# Nanobody variants against a thioredoxin domain-containing protein

The target is a thioredoxin domain-containing protein from Xanthomonadaceae.

Target sequence: MRGRWLAVIATAAAAGVLAGQWAGGHFAAPPSPDLAGMAPGGAVEGQRLPDDMTLSLRDGRPLRLAELRGRPLLINVWASWCAPCIEEMPELAAFSAEQGETGVRVIGLALDTPEAVEAFLARVPVPYPIAIEPPGPADSSVALGNARGLLPYTVLIDADGRLHKRKLGPFAPGEIAGWAHRAN

Starting nanobody, numbered sequentially: EVQLVESGGGVVQPGGSLRLSCAASGFTGIVGAMYWYRQAAGIERELIASITRAGDTYYVDSVKGRFTISRDNSENTMYLQMNSLRAEDTGLYYCTAMVLILYNDGIVFQQYWGQGTLVTVSS

Predicted complex (target, then binder):
């Protein structure tokens, strides 16, 4: 039964590849996160995030990102229905658990409903904080450079609160640590 | 390229019904989760209902029991049956969908928005 579930996902992926080849001959690495980050209203690499940028945690408490400066910050944008988002979460959890008090801080931003997130996390808990927000044309991921609403989407913010880099799509096994350790 | 087209909006009296449609076209990947948003004058867009490709549904409390979301995956069309309409249901109703695309070594979903269809509930 699980193999048929994976085959359905793989079929979907293959269909998307054929579509990409149909779209053009100079198909540069399309959708990197920075395509959307070049749009107005979103942060670009090197830009300091607004001092008042705030996420809403699961318990309703505000989390002001400026108060997290002093350590690199990894924000992973996901949804409970997003298979590629979920597939990378165990490694994000392991990465988060390996960070000490001076390492990279990990936060998940769920573009989802509170009910779906709570149901998912009851089955698949993670050791890092989760913020929740409905997806929208001006949701917090857009301010982080995700103007087109891509999932999964991850940003690394340096200790000064500047957008350092972005990852469009899931991390490969073992990729996160190397990707995140270039936070200066 | 990818287009979402809403239809079925209109003017209706309180207690009436409308059925909204959202047709997705111009894509070659799978359409994942689909959503209905509502925007009343002077208010932010609010999620009101969602449906996954597998058919799992969600509704906000204000529409539970009155609205029913459904989809036809073979036609990539989502529907919202709105019954027992109230004045506070007046607004612009937006469709959004997540469409699967490939990027290098992984798959991602990209969000697309329709332009909205107006629902007016007035006596």
């Amino acid at each position: 039964m699980r193999g048929r579930w994976l085959a359905v996902i793989a079929t979907a992926a293959a269909a998307g590849v054929l579509a990409g080849q149909w779209a053009g001959g100079h198909f540069a690495a399309p959708p990197s996160p920075d395509l959307a980050g070049m749009a107005p209203g979103g942060a670009v690499e090197g830009q300091r995030l607004p001092d008042d940028m705030t996420l809403s945690l699961r318990d309703g408490r505000p989390l002001r990102l400026a108060e997290l400066r002093g350590r690199p910050l990894l924000i992973n944008v996901w949804a409970s229905w997003c298979a590629p988002c979920i597939e990378e979460m165990p490694e994000l959890a392991a990465f988060s658990a390996e960070q000490g008090e001076t390492g990279v801080r990990v936060i998940g931003l769920a573009l989802d409903t509170p009910e779906a997130v709570e149901a998912f996390l009851a089955r698949v808990p993670v050791p890092y904080p989760i913020a929740i927000e409905p997806p929208g044309p001006a949701d917090s991921s857009v301010a982080l450079g995700n103007a087109r609403g891509l999932l999964p989407y991850t940003v690394l913010i340096d200790a000064d609160g500047r957008l350092h880099k972005r990852k469009l799509g899931p991390f490969a096994p073992g990729e996160i640590a190397g990707w995140a350790h270039r936070a200066n | 390229e990818v287009q979402l087209v809403e239809s079925g909006g209109g003017v209706v009296q309180p207690g009436g019904s409308l059925r909204l449609s959202c047709a997705a076209s111009g894509f070659t990947g799978i359409v994942g989760a689909m959503y209905w948003y509502r925007q009343a004058a002077g208010i932010e867009r609010e999620l009101i209902a969602s449906i996954t490709r597998a058919g799992d549904t969600y509704y906000v409390d204000s529409v539970k029991g009155r609205f029913t979301i459904s989809r036809d995956n073979s036609e990539n069309t989502m529907y919202l049956q709105m019954n027992s309409l109230r004045a506070e249901d007046t607004g612009l109703y937006y469709c959004t969908a997540m469409v699967l695309i490939l990027y290098n070594d992984g798959i991602v979903f990209q969000q697309y928005w329709g332009q909205g269809t107006l629902v007016t509930v007035s006596s």

All structures and outcomes described here are model predictions, with no experimental test behind them.

## Round 1: V108Y and F109M

For the V108Y/F109M variant, we'd expect binding to be far weaker than that of the starting design, which remains the baseline. In the binder's CDR3 loop, F109 rests against target W81, C82 and P84 and shares a backbone hydrogen bond with L151. Binder V108 only grazes target L151, P152 and G169. The variant cannot be placed reliably on the target, and either the lost ring at 109 or the added bulk at 108 could be responsible.

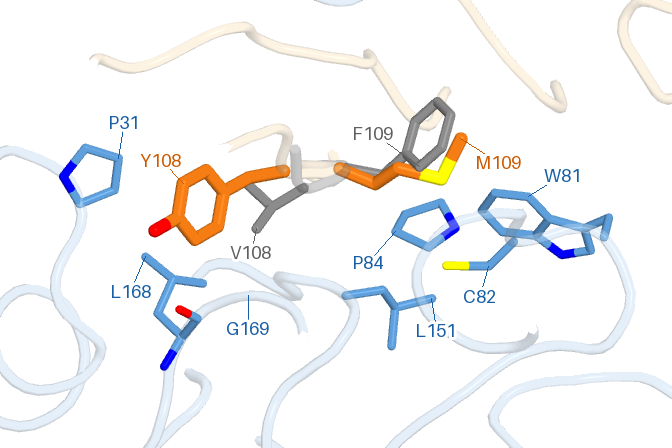
V108Y and F109M overlaid on the baseline pose, with old side chains in gray, new ones in orange and target residues, including W81, P84 and L151, in blue. Throughout, dashed lines are the polar contacts of just the one model drawn; the text follows the consensus of the predictions, so the two can differ.

## Round 2: Y103L and F109H

Predicted affinity following Y103L and F109H is much lower, and neither is kept. In the baseline, CDR3 residue Y103 lies against target L168, but the variant has no dependable binding geometry to compare. Histidine is smaller and more polar than phenylalanine and may suit the nonpolar surface of target W81, C82 and P84 poorly, although this pair does not isolate it.

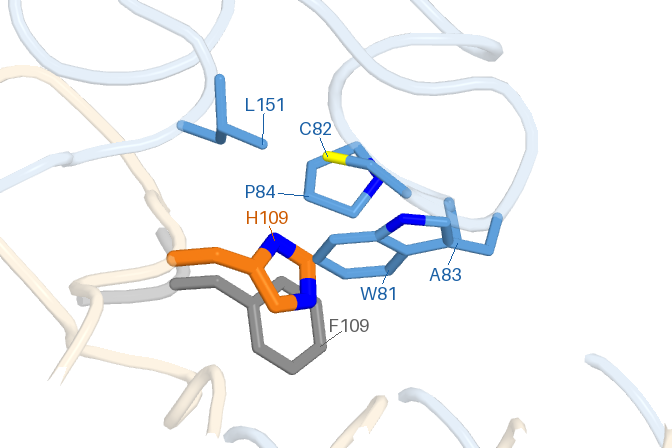
F109H overlaid on the baseline pose beside target W81, C82, P84 and L151.

## Round 3: L100N and F109R

With L100N and F109R, the modelled interaction is severely undermined, so the baseline stands. No convincing complex emerges. Binder L100, in CDR3, has no consistent target contact to lose, so suspicion falls on position 109, where a flexible, charged chain replaces a well-packed ring. An effect of L100N on loop shape is also possible.

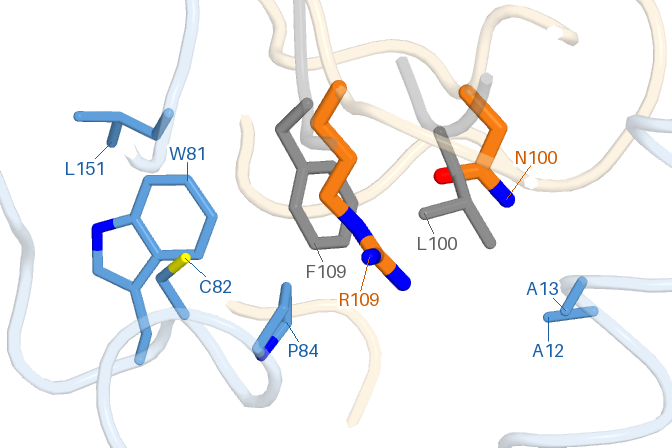
L100N and F109R overlaid on the baseline pose, with target W81, C82, P84 and L151.

## Round 4: Y103L

For Y103L alone, we'd expect binding to be far stronger, and this variant becomes the baseline. Leucine meets target L168 just as tyrosine does, but the binder repositions: its T52 now reaches target W81, and its V108 settles against target L150 and G169. The smaller side chain may let CDR3 seat more closely. This result also points to F109H as the damaging substitution in round 2.

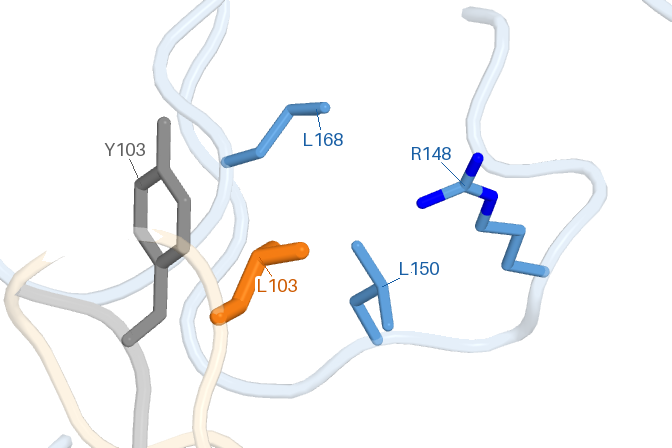
Y103L beside target R148, L150 and L168, with the previous binder overlaid on the new pose.

## Round 5: V99I and L102T

Computed affinity following V99I and L102T turns out higher, and both are carried forward. Neither CDR3 position contacts the target consistently, before or after, so direct contacts do not explain the gain. The pose shifts, which suggests an indirect effect through loop shape from the larger isoleucine, the more polar threonine or both.

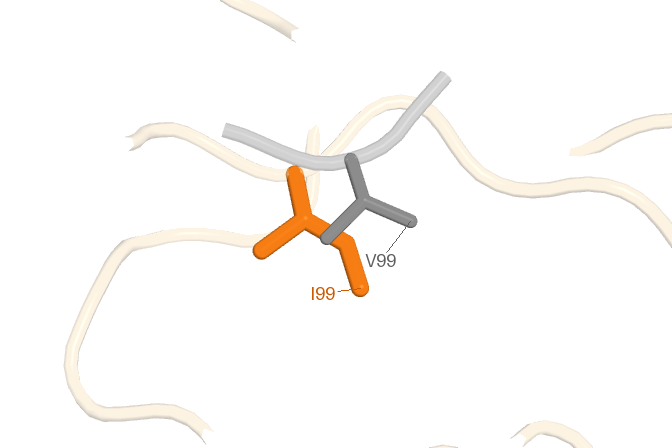
V99I, with no target residue near enough to be drawn.

## Round 6: G32A and Q110R

G32A and Q110R are predicted to undermine the interaction badly, and both are dropped. Binder Q110, in CDR3, hydrogen bonds to target R148 and lies against R148 and L150. Arginine keeps that packing and bonds to the R148 backbone, but brings two positive charges close together, a plausible source of the loss.

In CDR1, A32 makes fuller contact with target W81 than glycine does. As the binder moves, however, its T52 loses W81 and its V108 loses target L151 and G169. New contacts with target E115, P134 and G136 apparently do not compensate.

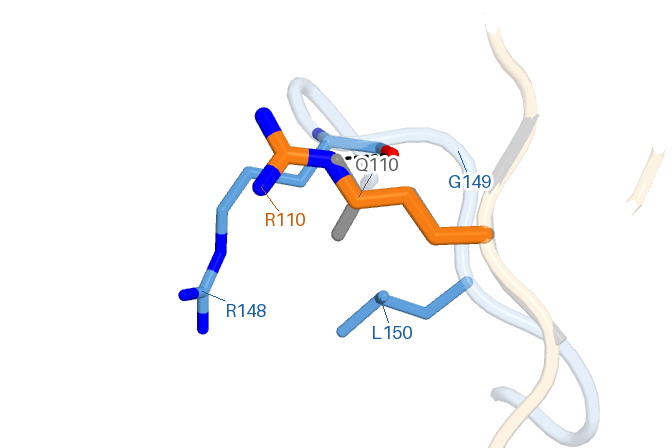
Q110R beside target R148, G149 and L150, with the previous binder overlaid on the new pose.

## Round 7: Y35W and F109I

For the Y35W/F109I variant, we'd expect much weaker binding, and the baseline is retained. The variant's placement is uncertain. Binder Y35, in CDR1, sits against target P135, where tryptophan may be too bulky. Isoleucine keeps position 109 hydrophobic but offers no flat ring to target W81 and P84. Either change could account for the result.

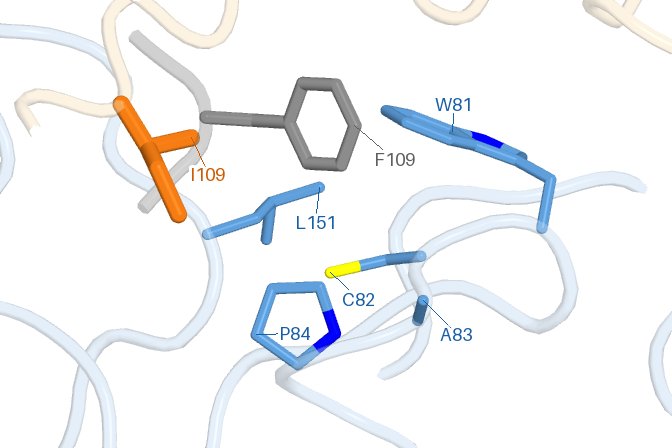
F109I overlaid on the baseline pose near target W81, C82, P84 and L151.

## Round 8: I107L and Q111R

Predicted affinity following I107L and Q111R is higher, and both CDR3 substitutions join the baseline. Like glutamine, R111 packs against target G149 and forms backbone hydrogen bonds with R148 and G149. Its longer, charged side chain adds a salt bridge to target D139 and a hydrogen bond to the G136 backbone. Binder residue 107 still only brushes target P84 and P170, and now P152 as well. Arginine is the likelier contributor, though it is not tested alone.

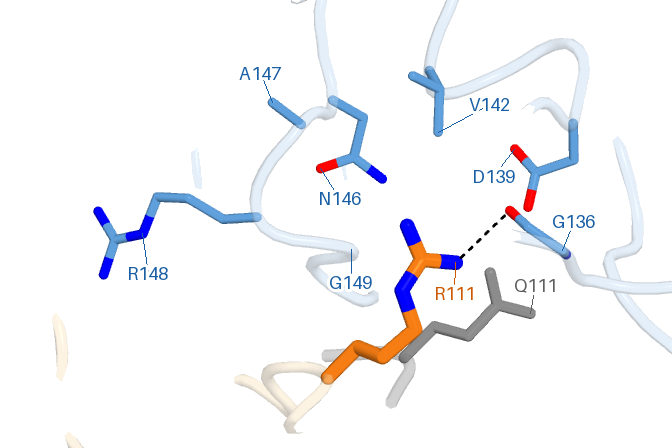
Q111R with target G136, D139, R148 and G149.

## Round 9: F109I and R111K

Due to F109I and R111K, the computed interaction is greatly weakened, and the pair is discarded. No reliable pose is found. Lysine preserves the positive charge but may not reach target D139 and G136 together as arginine does. F109I, shared with round 7, again removes the ring that covers target W81, C82 and P84.

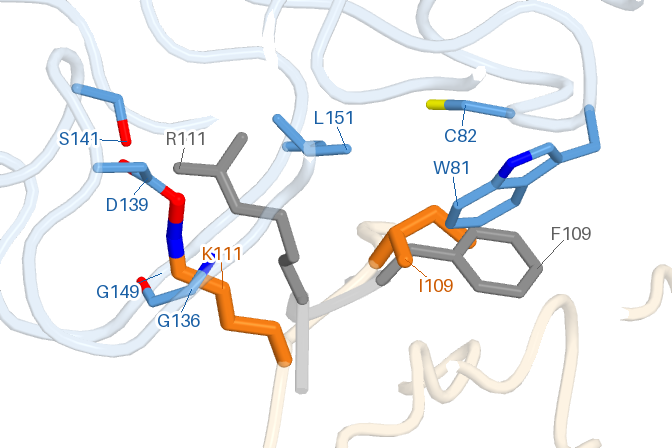
F109I and R111K with target W81, C82, G136, D139 and L151.

## Round 10: F109G

For the F109G variant, we'd expect binding far below the baseline's, so it is not adopted. Glycine retains the backbone hydrogen bond to target L151 but loses the packing against W81, C82 and P84. The binder shifts, gaining contacts with target T113 and P134 while its A33 and T52 lose target W81. This single substitution indicates that the backbone bond cannot stand in for the side chain.

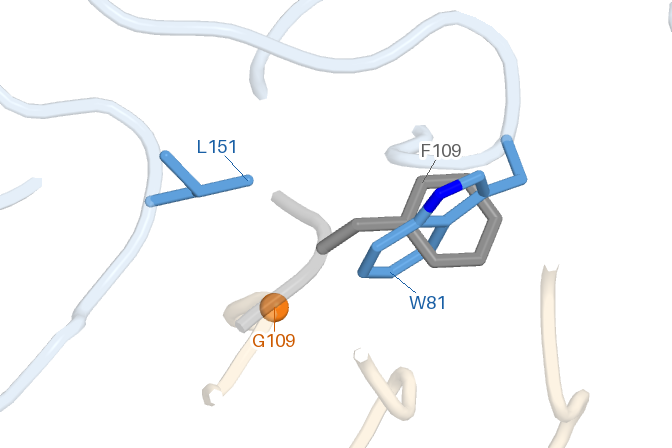
F109G beside target W81 and L151, with the previous binder overlaid on the new pose.

## Round 11: L103I and V108M

Modelled affinity following L103I and V108M is essentially unchanged, and the baseline stays. Binder residue 103 gives up target L168 and only skims R148. Meanwhile, binder M108 keeps target L150 and G169 and exchanges L151 for L168. The longer methionine may cover the hydrophobic surface that isoleucine vacates, letting the changes offset each other.

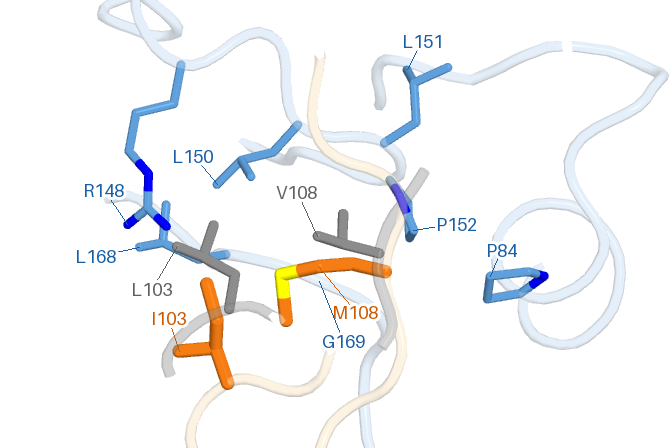
L103I and V108M with target R148, L150, L151, L168 and G169.

## Round 12: L100I and R111Y

With L100I and R111Y, the predicted interaction is strongly undermined, and neither is retained. The variant has no trustworthy placement. Binder L100 makes only marginal contact with target P84, whereas R111 is extensively engaged. A bulky, neutral tyrosine cannot form the salt bridge to target D139, making R111Y the more obvious, though unconfirmed, cause.

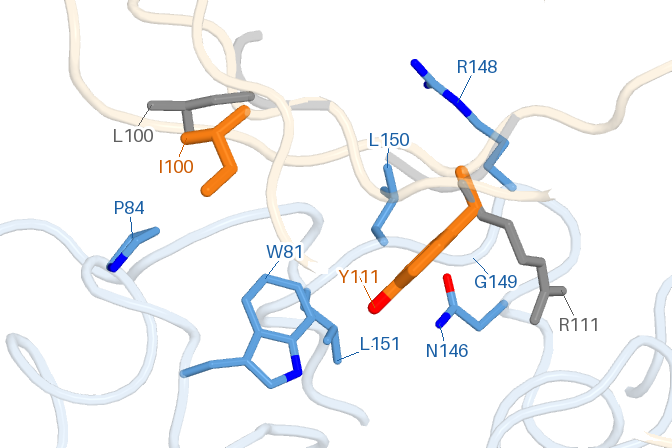
L100I and R111Y overlaid on the baseline pose, with target W81, P84, R148 and G149.

## Round 13: A33I and F109I

For the A33I/F109I variant, we'd expect far weaker binding, leaving the baseline in place. The complex cannot be modelled with confidence. Binder A33, in CDR1, presents a methyl group to target W81, and isoleucine may crowd that contact. F109I has now fared poorly with three different partners, which implicates it without isolating it.

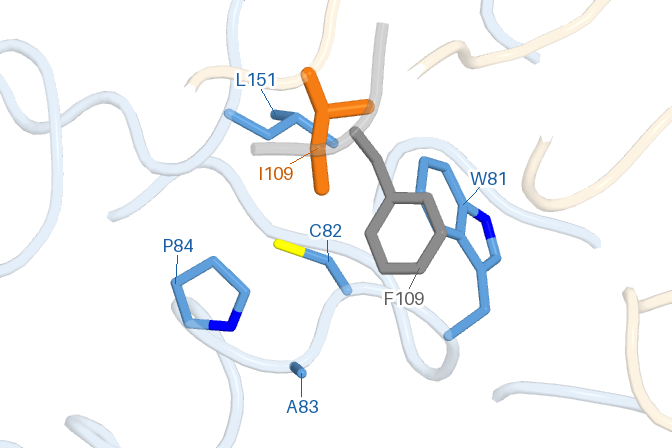
F109I with target W81, C82, P84 and L151.

## Round 14: N104R

Computed affinity following N104R turns out about the same, and it is not carried forward. In CDR3, N104 lightly touches target L168, while arginine finds no steady partner. The pose adjusts and binder D105 gains a salt bridge to target K167. This brings no net benefit, perhaps because pairing the charges barely repays the cost of separating them from water.

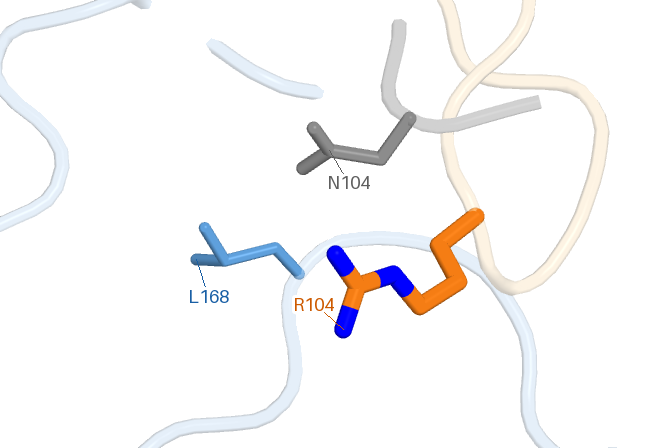
N104R with target L168.

## Round 15: L103Q and R111Q

Due to L103Q and R111Q, the modelled interaction is undermined, and the baseline holds. Binder Q103 still lies against target L168 and adds a hydrogen bond to R148. Binder Q111 keeps the backbone pairing with target R148 and G149 but loses the D139 salt bridge and the G136 bond. The decline mirrors the gain in round 8, although placing a polar group at 103 may also contribute.

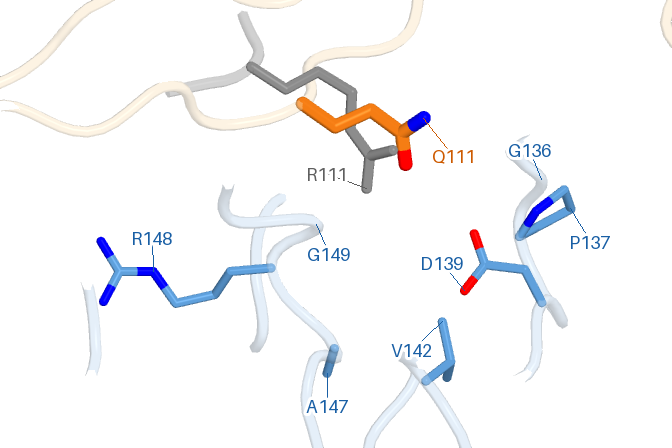
R111Q with target G136, D139, R148 and G149.

## Round 16: Y58S

For the Y58S variant, we'd expect binding on par with the baseline's, and tyrosine is kept. This CDR2 residue rests on target T113, which serine scarcely reaches. As the binder shifts, its framework residue L47 picks up target P135. Either the T113 contact matters little or the new packing replaces it.

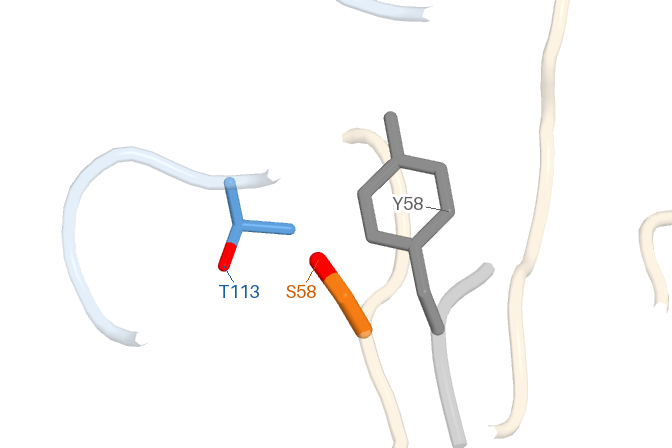
Y58S with target T113.

## Round 17: F109Y

Predicted affinity following F109Y is effectively unchanged, and phenylalanine stays. Despite a shift in pose, tyrosine preserves the packing against target W81, C82 and P84 and the backbone bond to L151. It is the only replacement tried here that keeps a six-membered aromatic ring, suggesting that this shape is what the site favors.

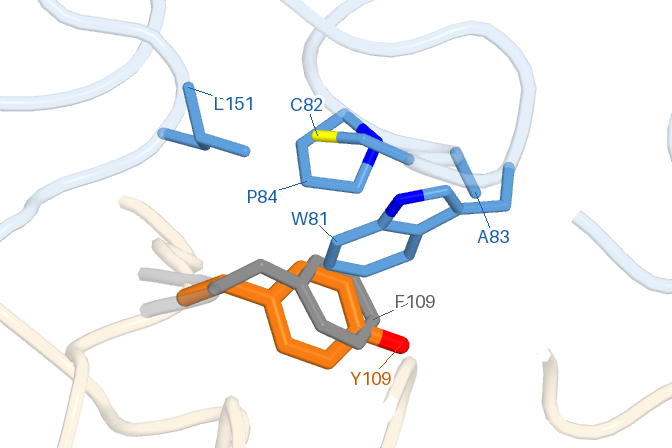
F109Y with target W81, C82, P84 and L151.

## Sequence and interface

The best design is the round 8 baseline, carrying V99I, L102T, Y103L, I107L and Q111R. Its interface is modelled with confidence, and it is predicted to bind far more strongly than the starting nanobody.

Sequence: EVQLVESGGGVVQPGGSLRLSCAASGFTGIVGAMYWYRQAAGIERELIASITRAGDTYYVDSVKGRFTISRDNSENTMYLQMNSLRAEDTGLYYCTAMILITLNDGLVFQRYWGQGTLVTVSS

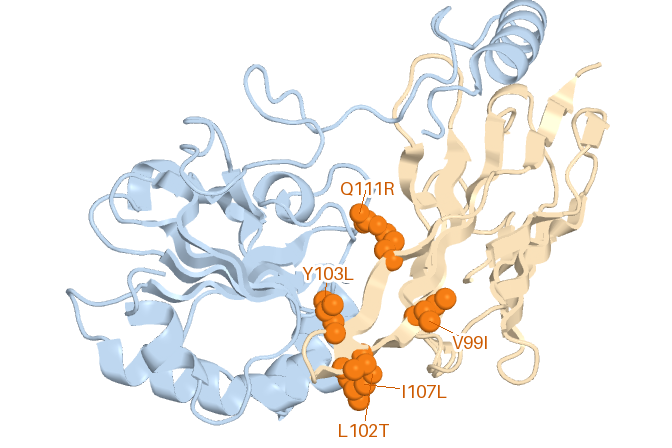
The whole complex, with the target in pale blue, the binder in pale orange and side chains that differ from the start as orange spheres.

The predictions favor an interface carried mainly by CDR3. Position 109 calls for phenylalanine or tyrosine against target W81, C82 and P84. Arginine at 111 complements target D139 and G136, while neutral glutamine at 110 suits target R148. Leucine is much preferred to tyrosine at 103, beside target L168, and a moderately sized hydrophobic residue at 108 covers target L150 and G169. Around this core, binder A33, T52 and M98 meet target W81, and binder Y35, Y37, R45 and W113 line the target loop from P135 to P137. Binder positions 58 and 104 appear more tolerant.

Above all, the predictions argue against removing the six-membered ring at 109. On the less direct evidence of paired substitutions, they also favor keeping arginine at 111 and avoiding a positive charge at 110, next to target R148.